The binder covers a mixed surface on a glyoxalase/bleomycin resistance protein/dioxygenase from Actinomycetes: hydrophobic and aromatic side chains, loops with exposed backbone, and several arginines. All structures and binding effects described here are computed, not measured.

Target sequence: MIIGIDHIGLATHEPAALAGPLAALGLFHTDAGVALTYQVGCQFWSDPRRRTQPAVEIVSPLASDSTVTRHLATRGPGLHHVAFRVDQLDAEVNRLRREGFSSVDDRPHPGARPGMRVRFLYLRHPSSLLVELVEYAPA

The starting design is a 94-residue minibinder: SRDERILQEVARTLREIQAVLAAPKPSLAEVKRLVAKAMRLADMVFAPGDGFNKVLLMQLNAVFFGAKKDAEGARKQAAQTLSNVEDYIEEERQ

This is the structural model for those sequences.
């Protein structure tokens, strides 16, 4: 089941440059991590008073051959993906594949947060949409 | 078409990657070479910033970086990537 939006991913080479704009939007840098499968560093900006609200994730390359590096070279900085929280990751991937999404990952990978498991999906038609599904392990 | 022939070569390259990753001692250097080849071929087909190419490059990076840690997992990722390329080719024929 889709529970809700977990975060919106923004790609940039310069995460520090987004600090002012995100603060102006009422967000705070609340946590950070690394997603080694994708060679990206992640900063999560959120409202600490409303922890169930979606975060904004700043995604930046850790290496010159990161997929985010290529995205930045061709599209520039900006919106990269939307992440949805789910209760059962592989079940939701299979359901969305029947709805016309293509699976990007063949299996779950660790995300940038503790207990975070992720799989990416892609919708080509009617519009390009990169979607991340996120499942959190119970505490 | 020319684009289809190039994408068939991407598919063939993905099959080569799977074979390398299935070997008893997978060569990371050969995986890197083949991943780079697939990326170059894809760039001959897709315009800069194409959404499918972005996903394809993301998948190819996952194969290479995954191979350093888990060759079986990287092989399965290459198989999923091949499936997506084959589906793309079929959709373009319609």
């Amino acid at each position: 089941m889709i529970i809700g939006i977990d975060h919106i991913g923004l790609a940039t080479h310069e995460p520090a440059a987004l600090a002012g704009p995100l603060a102006a939007l009422g967000l705070f840098h609340t946590d950070a991590g690394v997603a080694l499968t994708y060679q990206v560093g992640c900063q999560f900006w959120s409202d600490p008073r409303r922890r169930t609200q979606p975060a904004v994730e700043i995604v930046s390359p850790l290496a010159s051959d990161s997929t985010v590096t290529r995205h930045l070279a061709t599209r520039g900085p900006g919106l990269h993906h939307v992440a949805f929280r789910v209760d059962q990751l592989d079940a939701e991937v299979n359901r969305l594949r029947r709805e016309g999404f293509s699976s990007v990952d063949d299996r779950p990978h660790p995300g940038a947060r503790p207990g975070m498991r992720v799989r990416f999906l892609y919708l080509r038609h009617p519009s390009s949409l990169l979607v991340e599904l996120v499942e959190y392990a119970p505490a | 078409s020319r684009d289809e022939r190039i994408l068939q070569e991407v598919a063939r390259t993905l099959r080569e990657i799977q074979a390398v990753l299935a070997a008893p001692k997978p060569s990371l250097a050969e995986v890197k070479r083949l991943v780079a080849k697939a990326m170059r071929l894809a760039d001959m087909v897709f315009a800069p910033g194409d959404g499918f190419n972005k996903v394809l490059l993301m998948q190819l990076n996952a194969v290479f970086f995954g191979a350093k840690k888990d060759a079986e997992g990287a092989r399965k990722q290459a198989a999923q990537t091949l499936s997506n390329v084959e589906d793309y080719i079929e959709e373009e024929r319609q």

Its third helix lies against target Thr67, Val104 and Tyr122, while its fourth follows the target loop from Ser103 to Arg107 and reaches Arg124. Each variant is made from the best design so far, initially this one, and every replacement is in the binder.

The first variant changes glutamine 77 to tyrosine, in the fourth helix, where the glutamine hydrogen-bonds to the backbone of target Val104 and Asp106. What this is predicted to do to binding, relative to the starting design, is reduce it. No reliable pose emerges; the ring may not fit where the amide does.

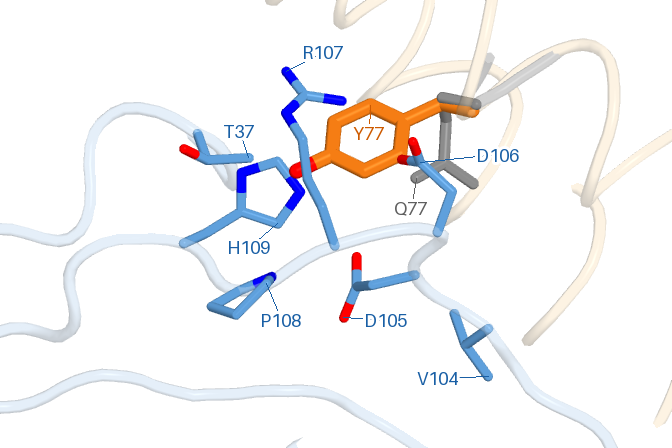
Glutamine 77 (gray) to tyrosine (orange), laid onto the earlier design's pose, with target Val104 to His109 in blue. Throughout, dashed lines are the polar contacts of just the one model drawn; some don't hold up in repeat predictions, and the text doesn't count them.

Glycine 51 to valine adds a side chain where the third helix just grazes target Arg75, Tyr122 and Ser128. Predicted target engagement is reduced. The variant cannot be placed with confidence, though a branched residue plausibly crowds this close approach.

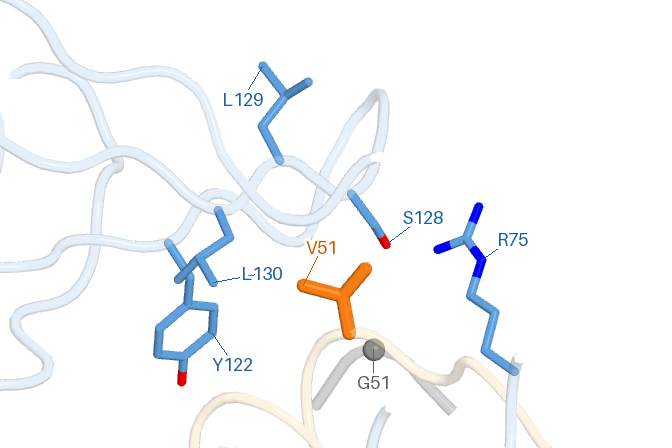
Glycine 51 to valine, near target Arg75, Tyr122 and Ser128.

Alanine 62 to glycine trims a third-helix residue that has no consistent target contact. The computed binding outcome, against the starting design, is a loss. The pose is uncertain and contacts offer no explanation, but glycine may loosen the helix.

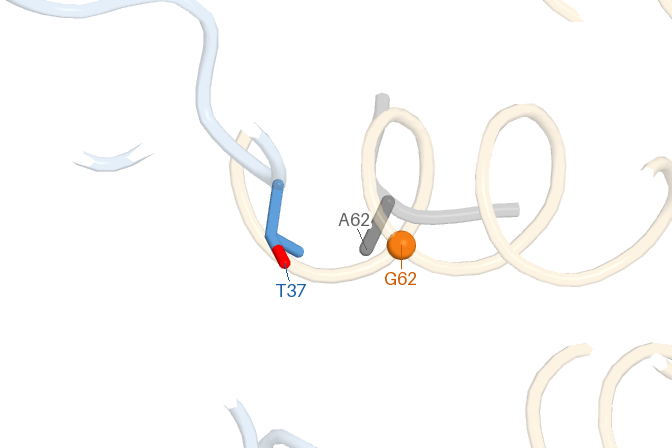
Alanine 62 to glycine, near target Thr37.

Aspartate 70 to leucine replaces a loop residue that forms a salt bridge with target Arg107. This is predicted to reduce binding. No dependable pose results, possibly because leucine cannot pair with the arginine's charge.

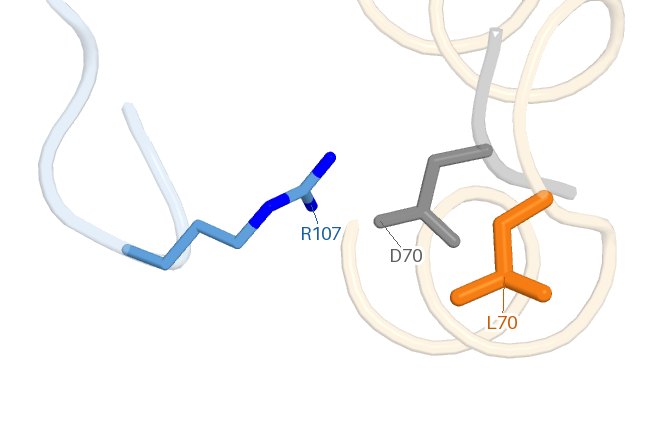
Aspartate 70 to leucine, beside target Arg107.

Glycine 49 to aspartate alters the loop before the third helix, where the glycine's backbone hydrogen-bonds to target Arg75. Modelled engagement is comparable to that of the starting design, and glycine stays. Aspartate keeps the bond and rests against Arg75, while binder Gln80 loses contact with target Ser103. A backbone bond presumably depends little on this side chain.

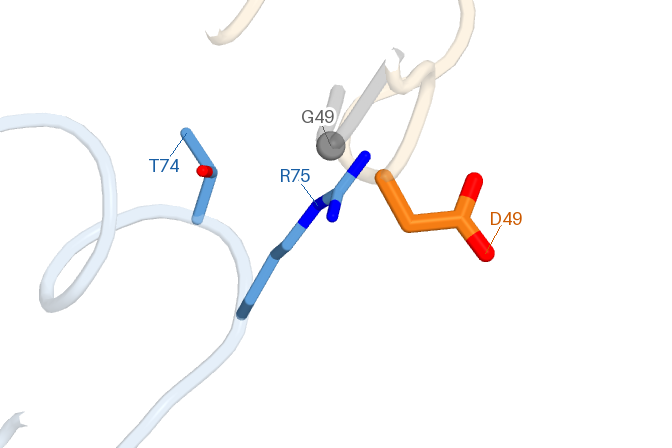
Glycine 49 to aspartate, with target Thr74 and Arg75.

Phenylalanine 52 to glycine changes a third-helix residue that both packs against target Tyr122 and bonds to it through its own backbone. The predicted outcome is a loss. The complex is poorly defined, and either the missing ring or added flexibility could be responsible.

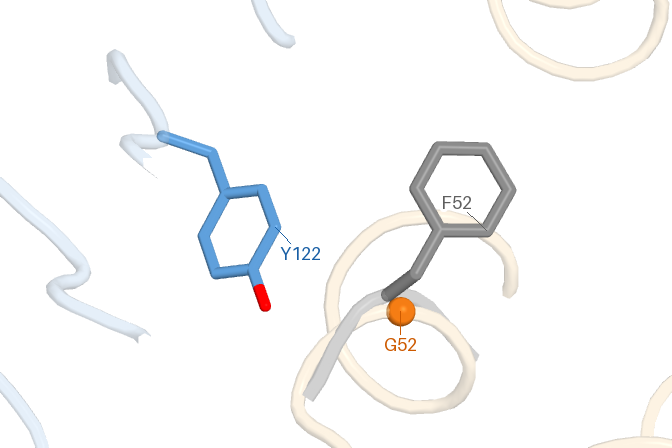
Phenylalanine 52 to glycine, beside target Tyr122.

Lysine 54 to phenylalanine, in the same helix, replaces a residue lying against target His71 and near the like charge of Arg75. The variant is predicted to bind less well than the starting design. It has no trustworthy pose; a rigid ring may cost more than relieving the repulsion gains.

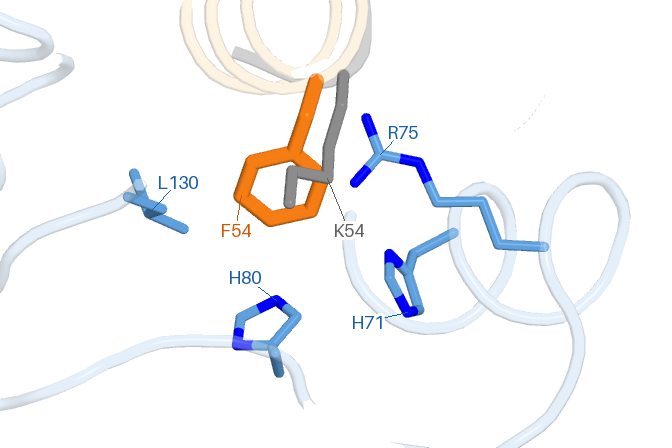
Lysine 54 to phenylalanine, among target His71, Arg75, His80 and Leu130.

Glutamine 77 to asparagine shortens the side chain that bonds to the backbone of target Val104 and Asp106. Computed engagement is reduced. Without a reliable pose, insufficient reach is only an inference.

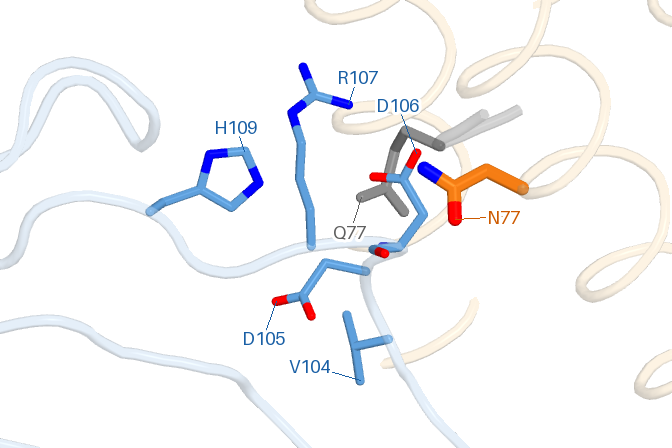
Glutamine 77 to asparagine, along target Val104 to Arg107.

Leucine 57 to phenylalanine enlarges a third-helix residue resting on target Arg70. The predicted outcome, against the starting design, is a large gain, making this the best design so far. The ring also lies on Arg70, and its flat face probably suits the arginine better. Elsewhere, binder Lys54 gains a hydrogen bond to target His71, binder Asn61 packs against target Asp65, and binder Phe65 shifts from that aspartate to target Leu36.

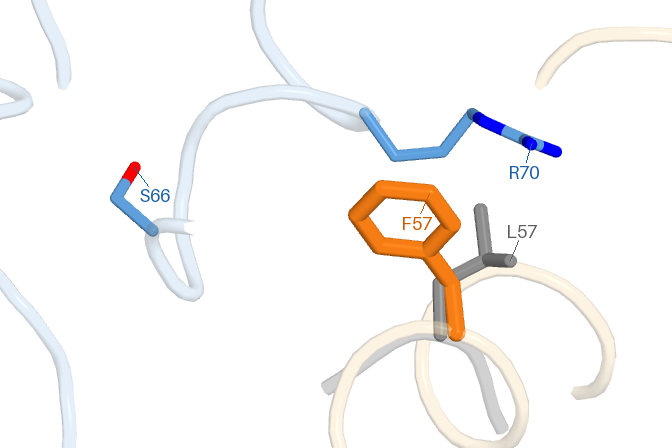
Leucine 57 to phenylalanine, with target Ser66 and Arg70.

Phenylalanine 57 to valine exchanges that ring on target Arg70 for a small branched group. Relative to the best design so far, this is predicted to reduce binding. Valine still touches Arg70, but likely covers less of it and offers no aromatic face.

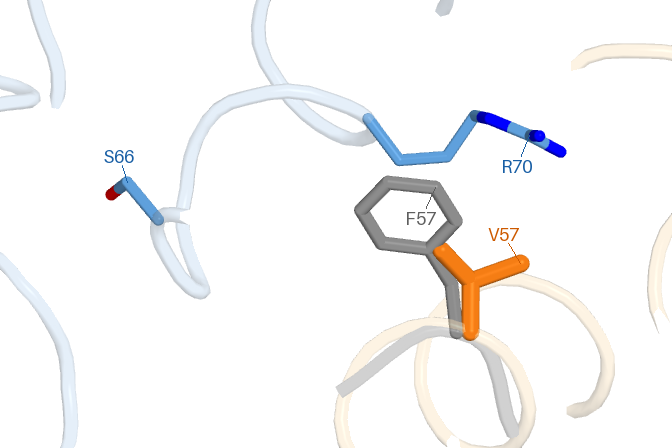
Phenylalanine 57 to valine, with target Ser66 and Arg70.

Glycine 73 to glutamine changes a fourth-helix residue whose backbone hydrogen-bonds to target Arg107. Modelled engagement falls. Glutamine bonds to Arg107 and lies against it, but binder Asp70 loses its salt bridge there, suggesting that the new contact displaces a more useful one.

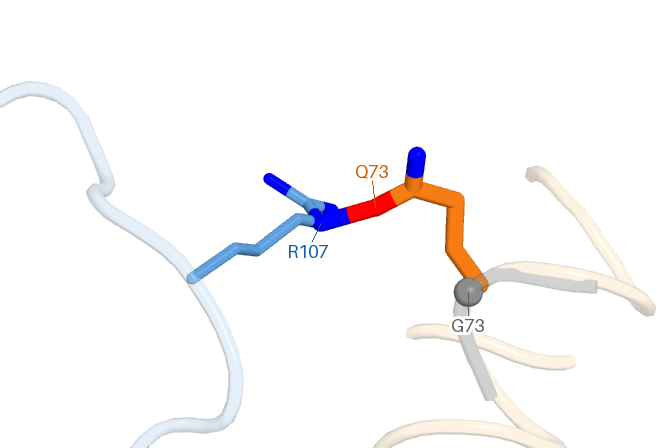
Glycine 73 to glutamine, beside target Arg107.

Proline 48 to phenylalanine replaces a loop residue that only brushes target Thr74. The computed outcome is a large loss. The ring finds no stable partner, and binder Lys54 trades its hydrogen bond to target His71 for contacts with target Leu130 and the His80 backbone. Proline may matter by holding the loop in shape.

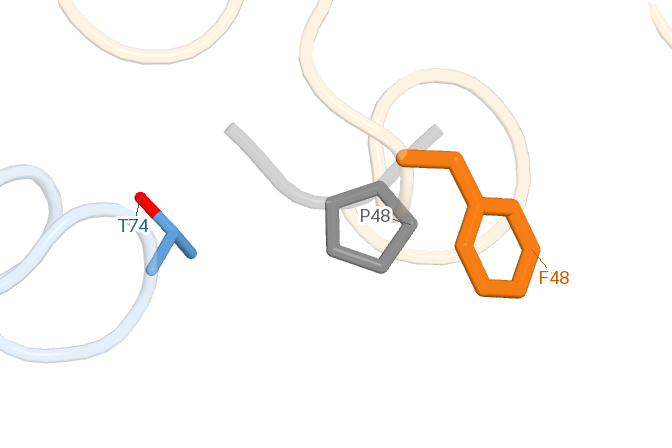
Proline 48 to phenylalanine, near target Thr74.

Alanine 62 to leucine lengthens a third-helix side chain that makes no lasting contact. This is predicted to improve binding greatly, and leucine is carried forward alongside Phe57. It nestles among target Thr37, Tyr38, Thr67 and Asp105, apparently filling a hollow that alanine leaves empty. Binder Met58 also gains packing against target Tyr38 and Val104, and binder Gln59 bonds to the backbone of target Ser103.

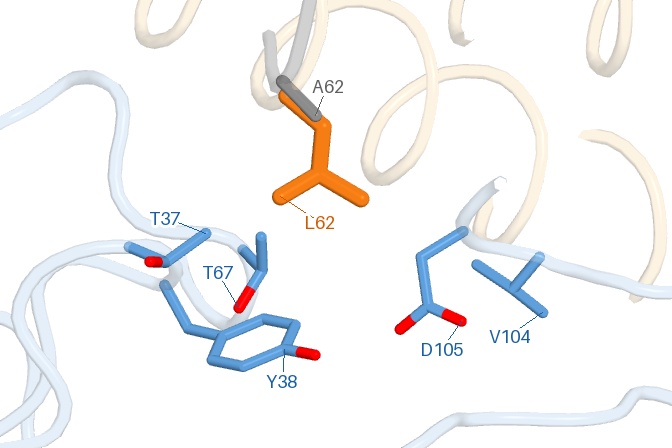
Alanine 62 to leucine, among target Thr37, Tyr38, Thr67 and Asp105.

Phenylalanine 65 to asparagine replaces a third-helix ring lying on target Leu36, Thr37 and Gln39. Predicted engagement is comparable to that of the best design so far, which keeps phenylalanine. Asparagine still touches Gln39 and bonds to the backbone of Leu36 and Thr37, while binder Phe64 meets target Asp65. These contacts may offset the lost packing, or the position may contribute little.

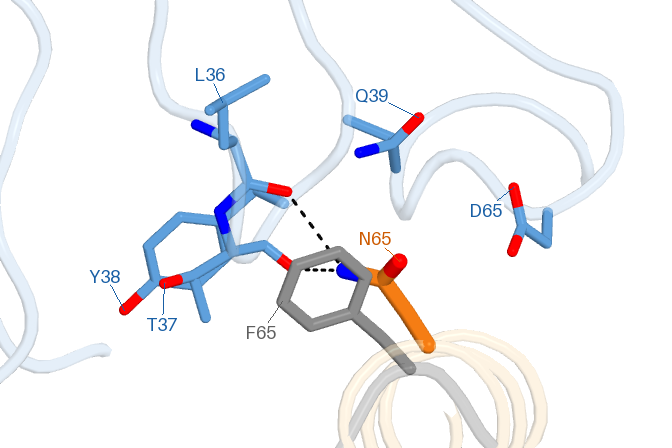
Phenylalanine 65 to asparagine, with target Leu36, Thr37 and Gln39.

Glutamine 77 to asparagine returns in this newer background, where the glutamine touches target Asp105 besides bonding to the Val104 and Asp106 backbone. The predicted outcome is again a loss. Asparagine rests against Asp106 and makes neither bond, supporting the idea that it is too short.

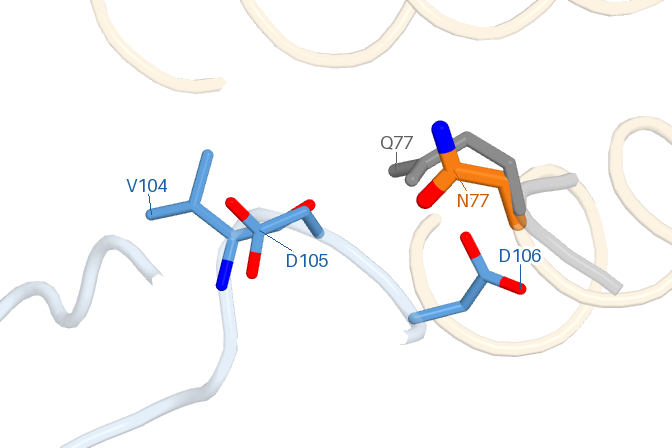
Glutamine 77 to asparagine, with target Val104, Asp105 and Asp106.

Leucine 62 to phenylalanine puts a ring where leucine meets target Thr37, Tyr38, Thr67 and Asp105. This is predicted to reduce binding sharply. The ring keeps these neighbours except Thr37, but binder Met58 loses contact with target Tyr38 and Phe120. Phenylalanine seems too bulky for the helix to seat closely.

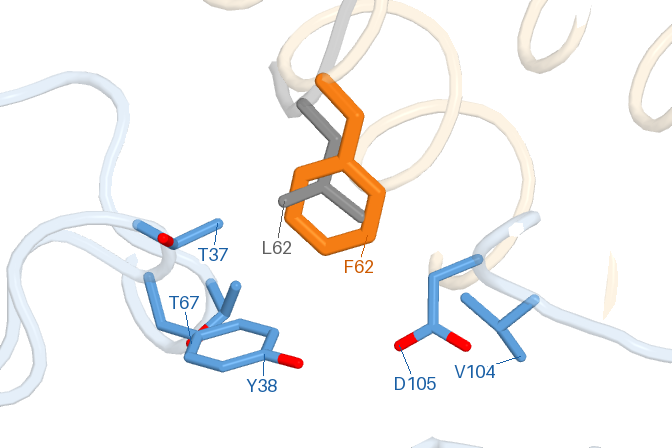
Leucine 62 to phenylalanine, among target Thr37, Tyr38, Thr67 and Asp105.

Phenylalanine 65 to serine swaps the ring on target Leu36, Thr37 and Gln39 for a small polar group. Modelled engagement is about the same, and the replacement is not kept. Serine merely skims target Thr37 and Asp65, so the ring's packing probably adds little.

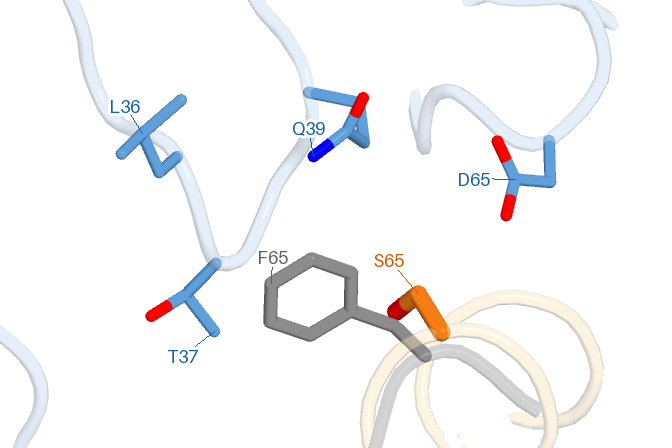
Phenylalanine 65 to serine, near target Leu36, Thr37, Gln39 and Asp65.

Glutamate 92 to glutamine neutralizes a fourth-helix residue salt-bridged to target Arg124. The computed outcome is a wash, and glutamate stays. Glutamine hardly reaches the arginine, but binder Glu91 retains its own bridge and gains a hydrogen bond to target His125, which may compensate.

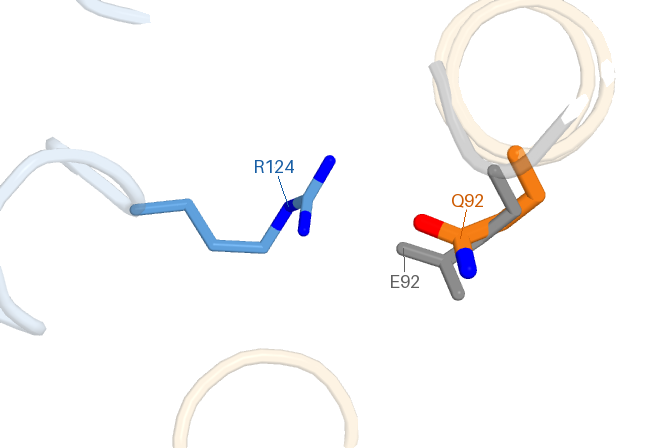
Glutamate 92 to glutamine, beside target Arg124.

Lysine 54 to threonine shortens a residue that hydrogen-bonds to target His71 and lies against both it and the positively charged Arg75. What this does to predicted binding is essentially nothing, so lysine remains. Threonine keeps only the His71 packing, and binder Gln59 loses its bond to target Ser103. Reduced repulsion may balance the lost contacts.

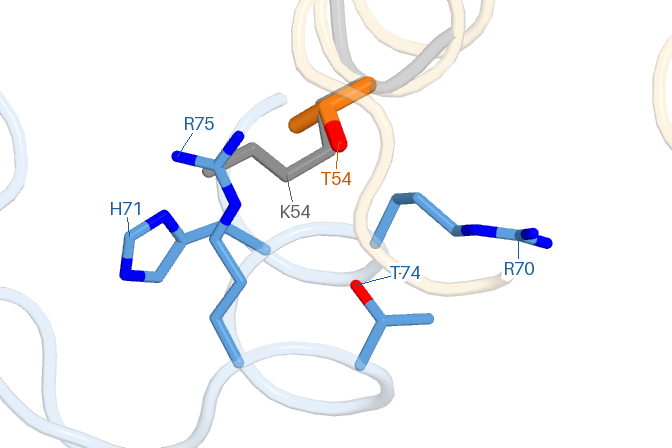
Lysine 54 to threonine, with target His71 and Arg75.

The best design overall carries leucine 57 to phenylalanine and alanine 62 to leucine. Its interface is modelled with confidence, and it is predicted to bind far better than the starting design.

Final sequence: SRDERILQEVARTLREIQAVLAAPKPSLAEVKRLVAKAMRLADMVFAPGDGFNKVLFMQLNLVFFGAKKDAEGARKQAAQTLSNVEDYIEEERQ

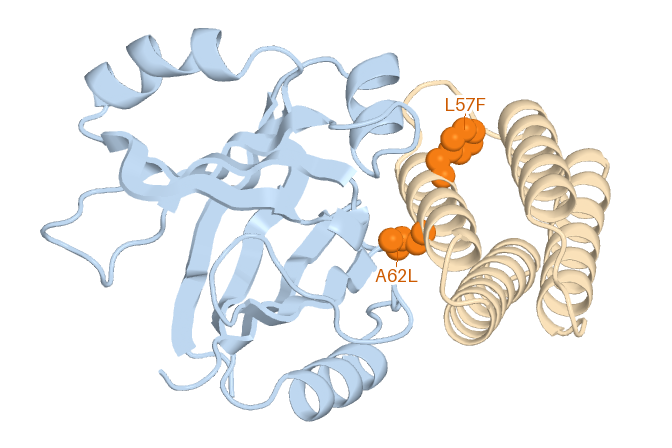
The whole final complex, with the target pale blue, the binder pale orange, and the Phe57 and Leu62 side chains as orange spheres.

Against this target, the predictions favor a third helix whose hydrophobic side chains match the space available. Binder position 57 does best with an aromatic ring over target Arg70. Position 62 does best with leucine among target Thr37, Tyr38, Thr67 and Asp105, where alanine and glycine appear too small and phenylalanine too large. Binder Phe52 on target Tyr122 is worth keeping. Binder Val55 and Met58 also pack into this surface, though no variant tests them.

Around that core, the predictions favor binder Gln77, long enough to bond to the target's loop backbone, and binder Asp70, paired with target Arg107. They argue against valine for binder Gly51, glutamine for Gly73, and phenylalanine for Pro48 or Lys54. There is more freedom at binder positions 49, 54, 65 and 92, where the polar replacements tried, each on its own, leave expected binding about the same.